Scientist: How does a small helical binder grip a sheet where greasy side chains lie among charged ones? That is the problem posed by this Type VII secretion system protein EssD-like domain-containing protein from Clostridia.

The target is: MAECGRAMIKTSWKKANEDDEKDDYSSITPTGFKQQKYNTNTIPGGYLYHRCHIIAWKLGGIDVDKRNIMTGTQSFNINGMKQFEDQVYNYLKENQTNHVLYRVTPYFEGENKLANGVNIEAYSIEDNGKLQFNVYVYNVQNGIIINYATGESKLEK

The starting minibinder is: NLREVLHDNFRELYSELEAAGLYEPGKPFGEEDAEEFLRLFREFLREKGFSEEDIDAAVERLRREKAESVEENGGEDPTFIDFLFFLILLLQ

Co-folded model of the target and the binder:
Amino acid sequence: MAECGRAMIKTSWKKANEDDEKDDYSSITPTGFKQQKYNTNTIPGGYLYHRCHIIAWKLGGIDVDKRNIMTGTQSFNINGMKQFEDQVYNYLKENQTNHVLYRVTPYFEGENKLANGVNIEAYSIEDNGKLQFNVYVYNVQNGIIINYATGESKLEK
Amino acid sequence: NLREVLHDNFRELYSELEAAGLYEPGKPFGEEDAEEFLRLFREFLREKGFSEEDIDAAVERLRREKAESVEENGGEDPTFIDFLFFLILLLQ
Repeated sequence: MAECGRAMIKTSWKKANEDDEKDDYSSITPTGFKQQKYNTNTIPGGYLYHRCHIIAWKLGGIDVDKRNIMTGTQSFNINGMKQFEDQVYNYLKENQTNHVLYRVTPYFEGENKLANGVNIEAYSIEDNGKLQFNVYVYNVQNGIIINYATGESKLEK
Repeated sequence: NLREVLHDNFRELYSELEAAGLYEPGKPFGEEDAEEFLRLFREFLREKGFSEEDIDAAVERLRREKAESVEENGGEDPTFIDFLFFLILLLQ
């Protein structure tokens, strides 16, 4: 089950091509991973769900920990999460000695298997919050109806 | 005033808390660590000239945030990172 991820992010990141990157976190099946393939006009590449890091690999997230992996739609991963992960990444690239207080909290309603979304919070320490945000990223896909209790899905029309 | 002082000095406060050994990757953060966090926060505010009444009020807000966090997370204690976010709420 994916859990809240908490970190003080800093420039000393694990390289994306270190041996741990080749670790097969695809062997982790997060809750609600009821994968379905749709027409590529609906979902580029066809597949609805990705295994998504709670704390991204490029920010120092642990690759093979099931607590750091959740089920997210392609849109959630690529359009939602990435824009905020990139803000933190780029901030630290320009401010290499600085630190970013960072927390990602997945929201599961009741006993649902699939998170409705995540809350992402960031605060840059050394400049008293020049980078800061508190946002909610919705776990949704345009054109797809998702049953958050199970992860099952179908075309909206 | 508390919000302004905390905003202007958050980096200093963080540095003091880190130097006290309250944050280390993989280190458990328990009740004794939480009380030390609060003690250092009190000393920080005292050094900035706040009255004991104002200090008590600020610390009580953090204790409420801790209690709410425990309740929301099934009894799981907040971490050092969570306490830093409680401080950020005072900036709001």

Colleague: It has to cover target M8, L101, Y123 and I125 while accommodating polar neighbours such as R6, R103 and N128. Every structure and outcome here is computed, not measured in an assay.

Scientist: Binder F85, in helix 4, rests against target L101, Y102, R103 and E121. So if I introduce F85S, does binding go down?

Colleague: Yes, predicted binding drops sharply, and no reliable pose emerges. Serine probably leaves bare the surface the ring covered.

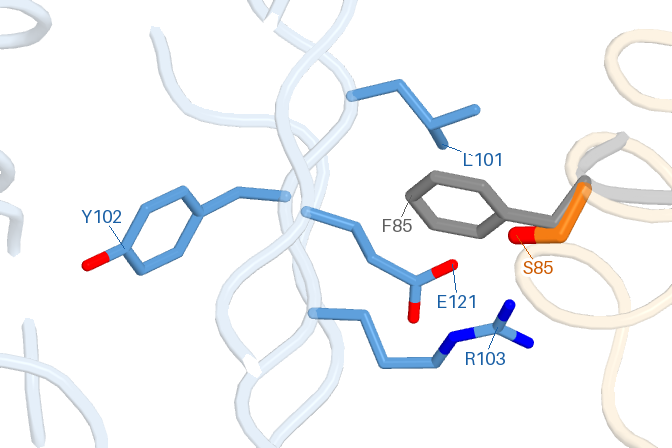
F85S laid onto the earlier pose beside target L101, Y102, R103 and E121, with the old side chain gray, the new orange and target residues blue. Dashes in these pictures mark polar contacts in a single prediction; a bond that most other predictions lack is treated as absent in the text.

Scientist: Binder R11, in helix 1, touches target E126, and binder loop residue Y23 grazes target M8. How does R11K/Y23F look for binding?

Colleague: Unremarkable, with predicted binding about unchanged. K11 keeps its contact and adds a backbone hydrogen bond to target N128, while F23 settles against target M8. The extra contacts bring no evident benefit, so the starting design stays.

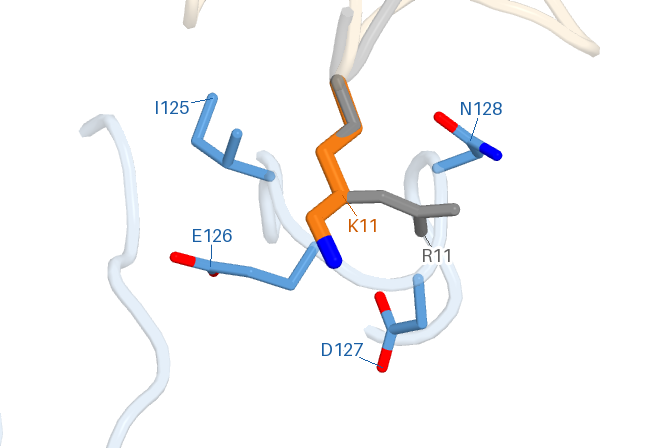
R11K beside target I125, E126, D127 and N128.

Scientist: Binder F10, in helix 1, meets target I125; binder I81, in helix 4, meets target R6, A7, M8 and L101. Does F10L/I81Y favour binding or disfavour it?

Colleague: Strongly disfavours it in the prediction, leaving no dependable pose. Tyrosine may crowd the sheet, or leucine may cover too little.

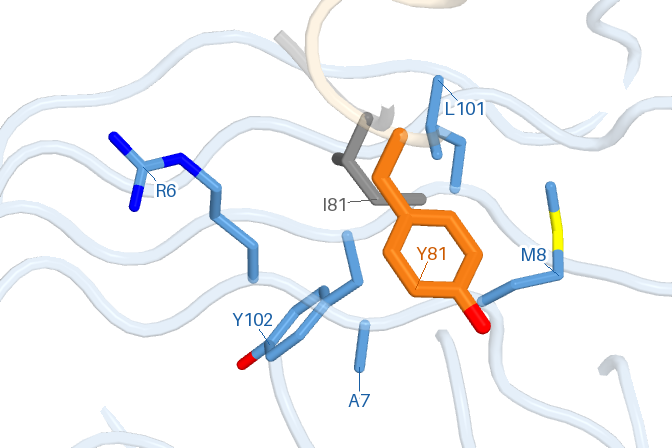
I81Y beside target R6, A7, M8 and L101.

Scientist: In binder helix 1, D8 skims target N128 and R11 touches target E126. If I introduce D8N/R11S, does binding go down?

Colleague: No, predicted binding goes up, making this the best design so far. Binder N8, S11 and F10 all gain backbone hydrogen bonds to target N128, and S11 still touches target E126. Neutral, compact side chains may let the helix nestle against that loop, though the credit belongs to the pair.

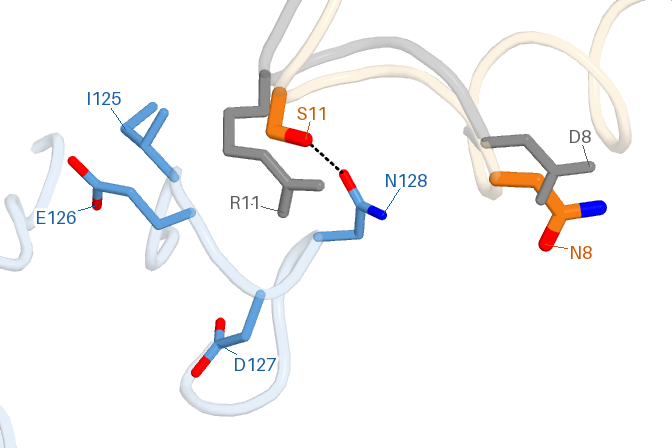
D8N/R11S beside target I125, E126, D127 and N128.

Scientist: With both carried forward, binder S11 contacts target E126 and N128. How does S11F look?

Colleague: Poor; modelled binding deteriorates. F11 keeps both contacts and adds target I125, so contacts alone don't explain it. Perhaps the rigid ring fits awkwardly.

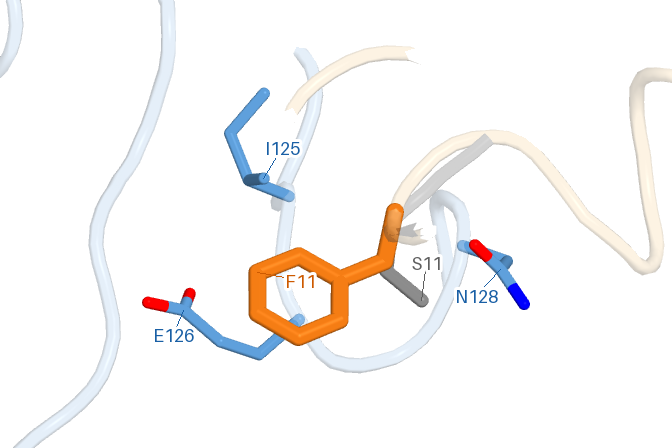
S11F beside target I125, E126 and N128.

Scientist: In binder helix 4, D82 forms salt bridges with target R6 and R103, and F85 covers the patch around target L101. Does D82P/F85Y favour binding or disfavour it?

Colleague: It is predicted to disfavour it heavily, with no trustworthy pose. Proline removes the charge and may distort the helix; tyrosine's hydroxyl could also be hard to bury.

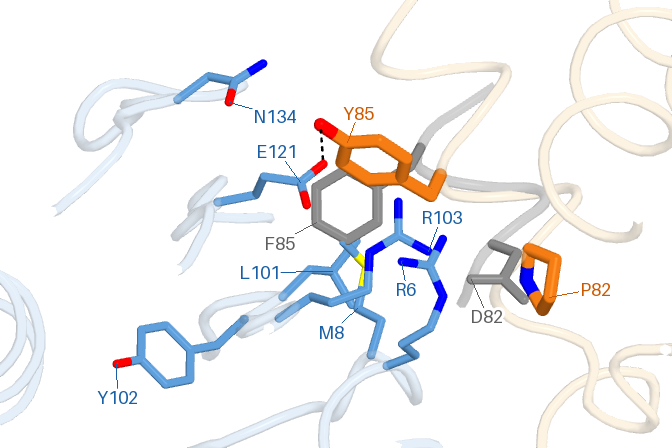
D82P/F85Y beside target R6, L101, R103 and E121.

Scientist: In binder helix 1, N8 hydrogen-bonds to target N128, and Y14 lies against target M8 and I125. With N8H/Y14R, does binding go down?

Colleague: Yes, predicted binding plunges, and the pose is uncertain. Arginine may suit those nonpolar partners poorly, though histidine could also disturb the loop contact.

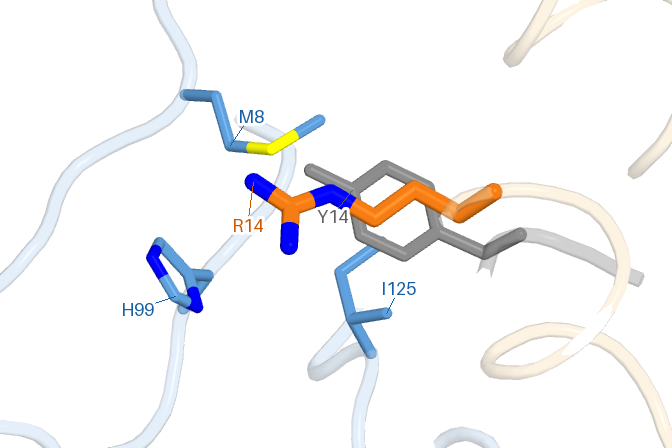
Y14R beside target M8, H99 and I125.

Scientist: Binder N9, in helix 1, hardly reaches target N128, while binder I88, in helix 4, leans on target Y123. How does N9Y/I88L look?

Colleague: Unremarkable; computed binding holds about steady, and neither mutation is kept. Y9 stays peripheral and L88 still meets target Y123, although binder L91 loses contact with it. Leucine seems a passable substitute for isoleucine.

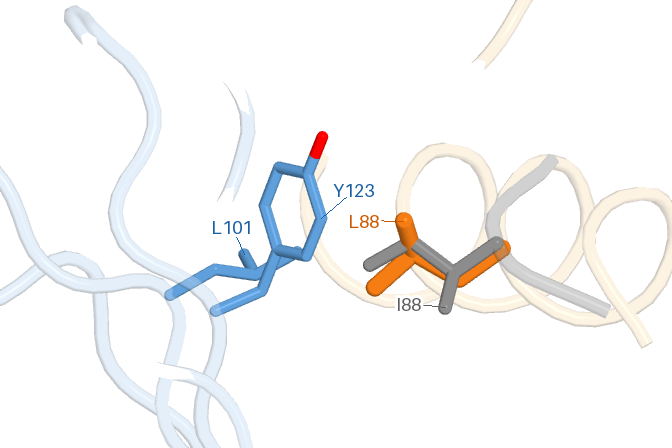
I88L beside target L101 and Y123.

Scientist: Binder D82 pairs with the two target arginines, and binder F85 lies across the sheet. Does D82L/F85Q favour binding or disfavour it?

Colleague: Greatly disfavours it, by prediction, with no credible pose. Losing both the charge pairing and the aromatic cover is the likely cause.

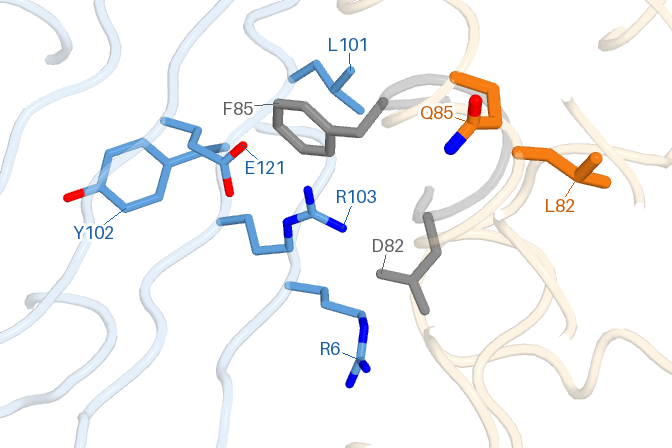
D82L/F85Q laid onto the earlier pose beside target R6, L101, R103 and E121.

Scientist: Binder H7, in helix 1, now just brushes target N128, and binder L91, in helix 4, touches target Y123. If I introduce H7K/L91Q, does binding go down?

Colleague: No, predicted binding rises greatly, giving a new best design so far. Q91 hydrogen-bonds to target Y123, while K7 only grazes target Y123 and N128. An amide plausibly suits tyrosine's hydroxyl, but lysine's share cannot be separated out.

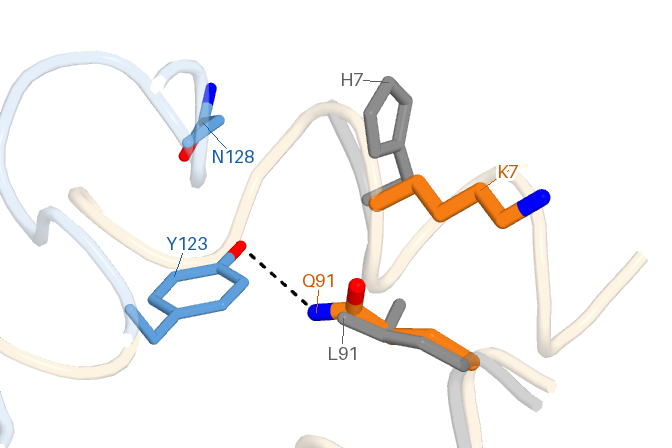
H7K/L91Q beside target Y123 and N128.

Scientist: Building on that, binder N8 bonds to target N128, and binder D82 bridges target R6 and R103. How does N8D/D82Y look?

Colleague: Very poor; modelled binding falls steeply, without a reliable pose. The starting binder docks with D8, so I suspect mainly the lost salt bridges.

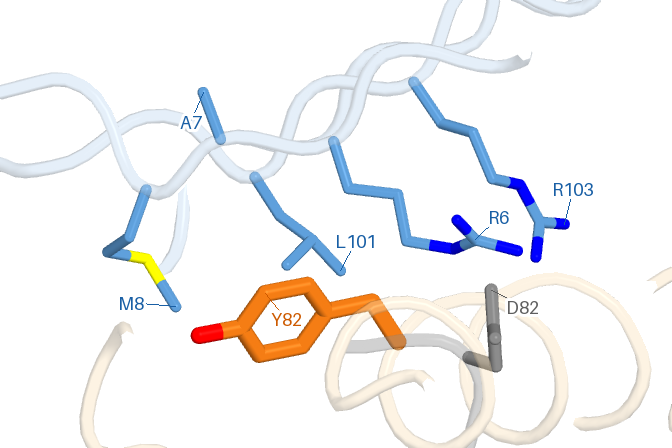
D82Y laid onto the earlier pose beside target R6, M8, L101 and R103.

Scientist: Binder Y14 touches target M8 and I125, and binder Q91 bonds to target Y123. Does Y14M/Q91M favour binding or disfavour it?

Colleague: The prediction strongly disfavours it. Both methionines keep those neighbours, and binder I81 gains contact with target M8, but the hydrogen bond to Y123 disappears. Binder N8 and F10 also lose their bonds to target N128, and binder S11 leaves target E126. Greasy contact apparently cannot replace that polar network.

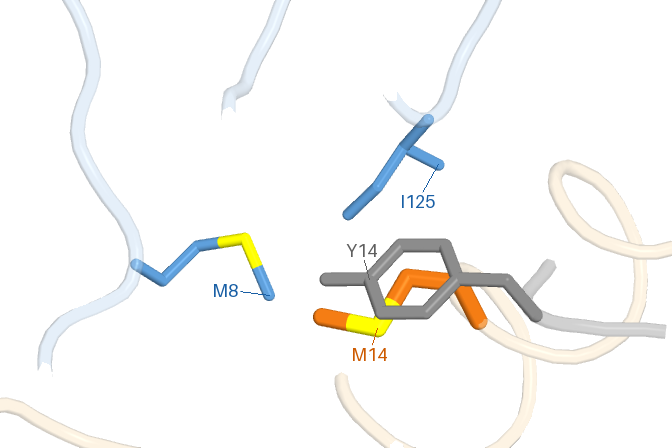
Y14M beside target M8 and I125.

Scientist: Binder F10 contacts target Y123, I125 and N128, while binder F85 sits over target L101 and its neighbours. With F10I/F85N, does binding go down?

Colleague: Yes, it is expected to drop severely, and no convincing pose appears. Removing a ring from each helix probably strips away too much packing.

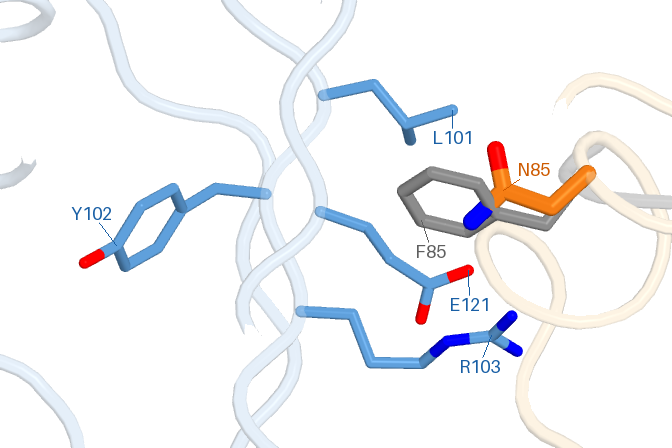
F85N laid onto the earlier pose beside target L101, Y102, R103 and E121.

Scientist: Binder Y23 now rests on target M8, and binder F85 on its usual patch. How does Y23A/F85W look?

Colleague: Poor; predicted binding weakens. A23 has no lasting contact, while W85 reaches further, to target A122 and Y123. Binder T79 and I81 lose target R6, and binder D82 loses its bridge to target R103. The larger ring may displace the helix, though trimming Y23 could contribute.

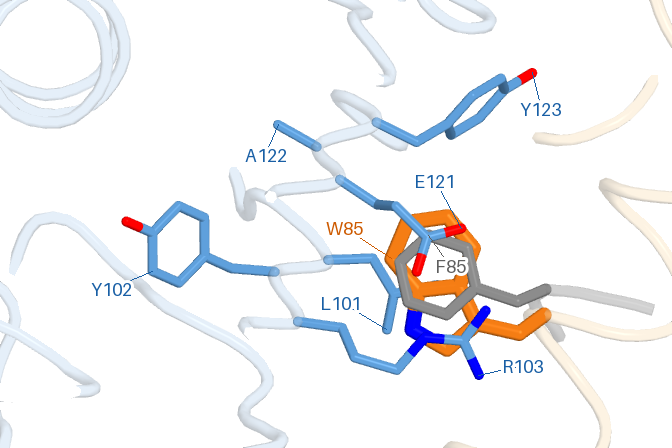
F85W beside target L101, R103, E121, A122 and Y123.

Scientist: Binder L84, in helix 4, touches target L101. Does L84Y favour binding or disfavour it?

Colleague: Favours it in the prediction, so it is kept. Y84 still meets target L101, now joined by binder F10. Target K10 gains a hydrogen bond from binder Y14 and a salt bridge from binder E18. Binder Y14 and Y23 leave target M8, and binder T79 leaves target R6, suggesting that the ring helps by reseating the binder.

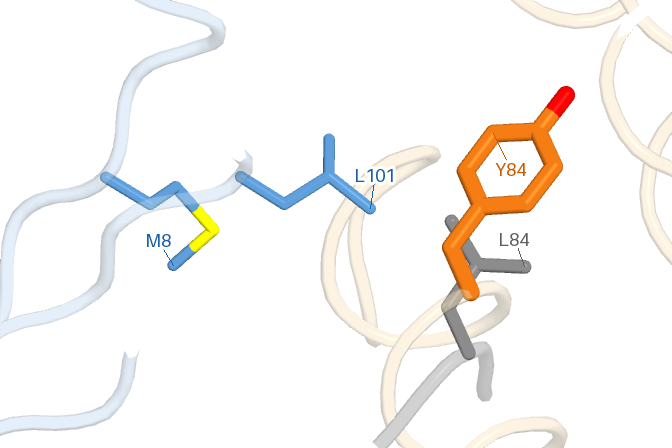
L84Y beside target M8 and L101.

Scientist: Which design is best overall?

Colleague: The one carrying H7K/D8N/R11S/L84Y/L91Q, predicted to bind far better than the start, with a confidently modelled interface.

Its sequence is: NLREVLKNNFSELYSELEAAGLYEPGKPFGEEDAEEFLRLFREFLREKGFSEEDIDAAVERLRREKAESVEENGGEDPTFIDFYFFLILLQQ

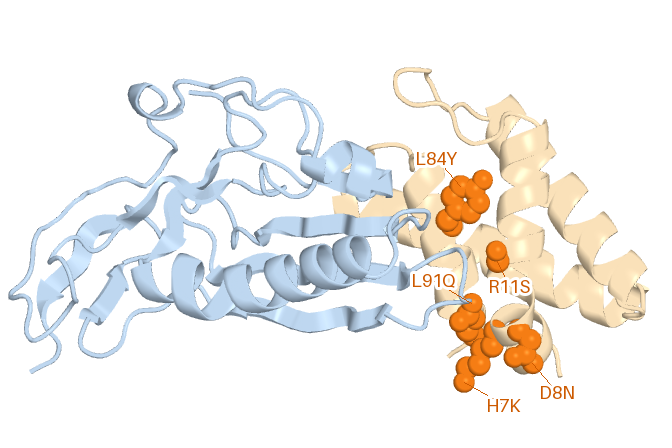
The final complex, target pale blue and binder pale orange, with side chains that differ from the start as orange spheres.

Scientist: What does this target want from a binder?

Colleague: On binder helix 4, the predictions favour phenylalanine at 85 and tyrosine at 84 over target L101, both supported by single mutations. Paired mutations suggest an acid at 82 for target R6 and R103, aliphatic side chains at 81 and 88, and a hydrogen-bonding amide at 91 for target Y123.

On binder helix 1, they favour aromatics at 10 and 14, with compact, neutral polar residues at 8 and 11 beside target N128. They argue against shrinking binder F85, removing D82's charge or placing phenylalanine at 11, and against assuming that more contacts mean a better fit.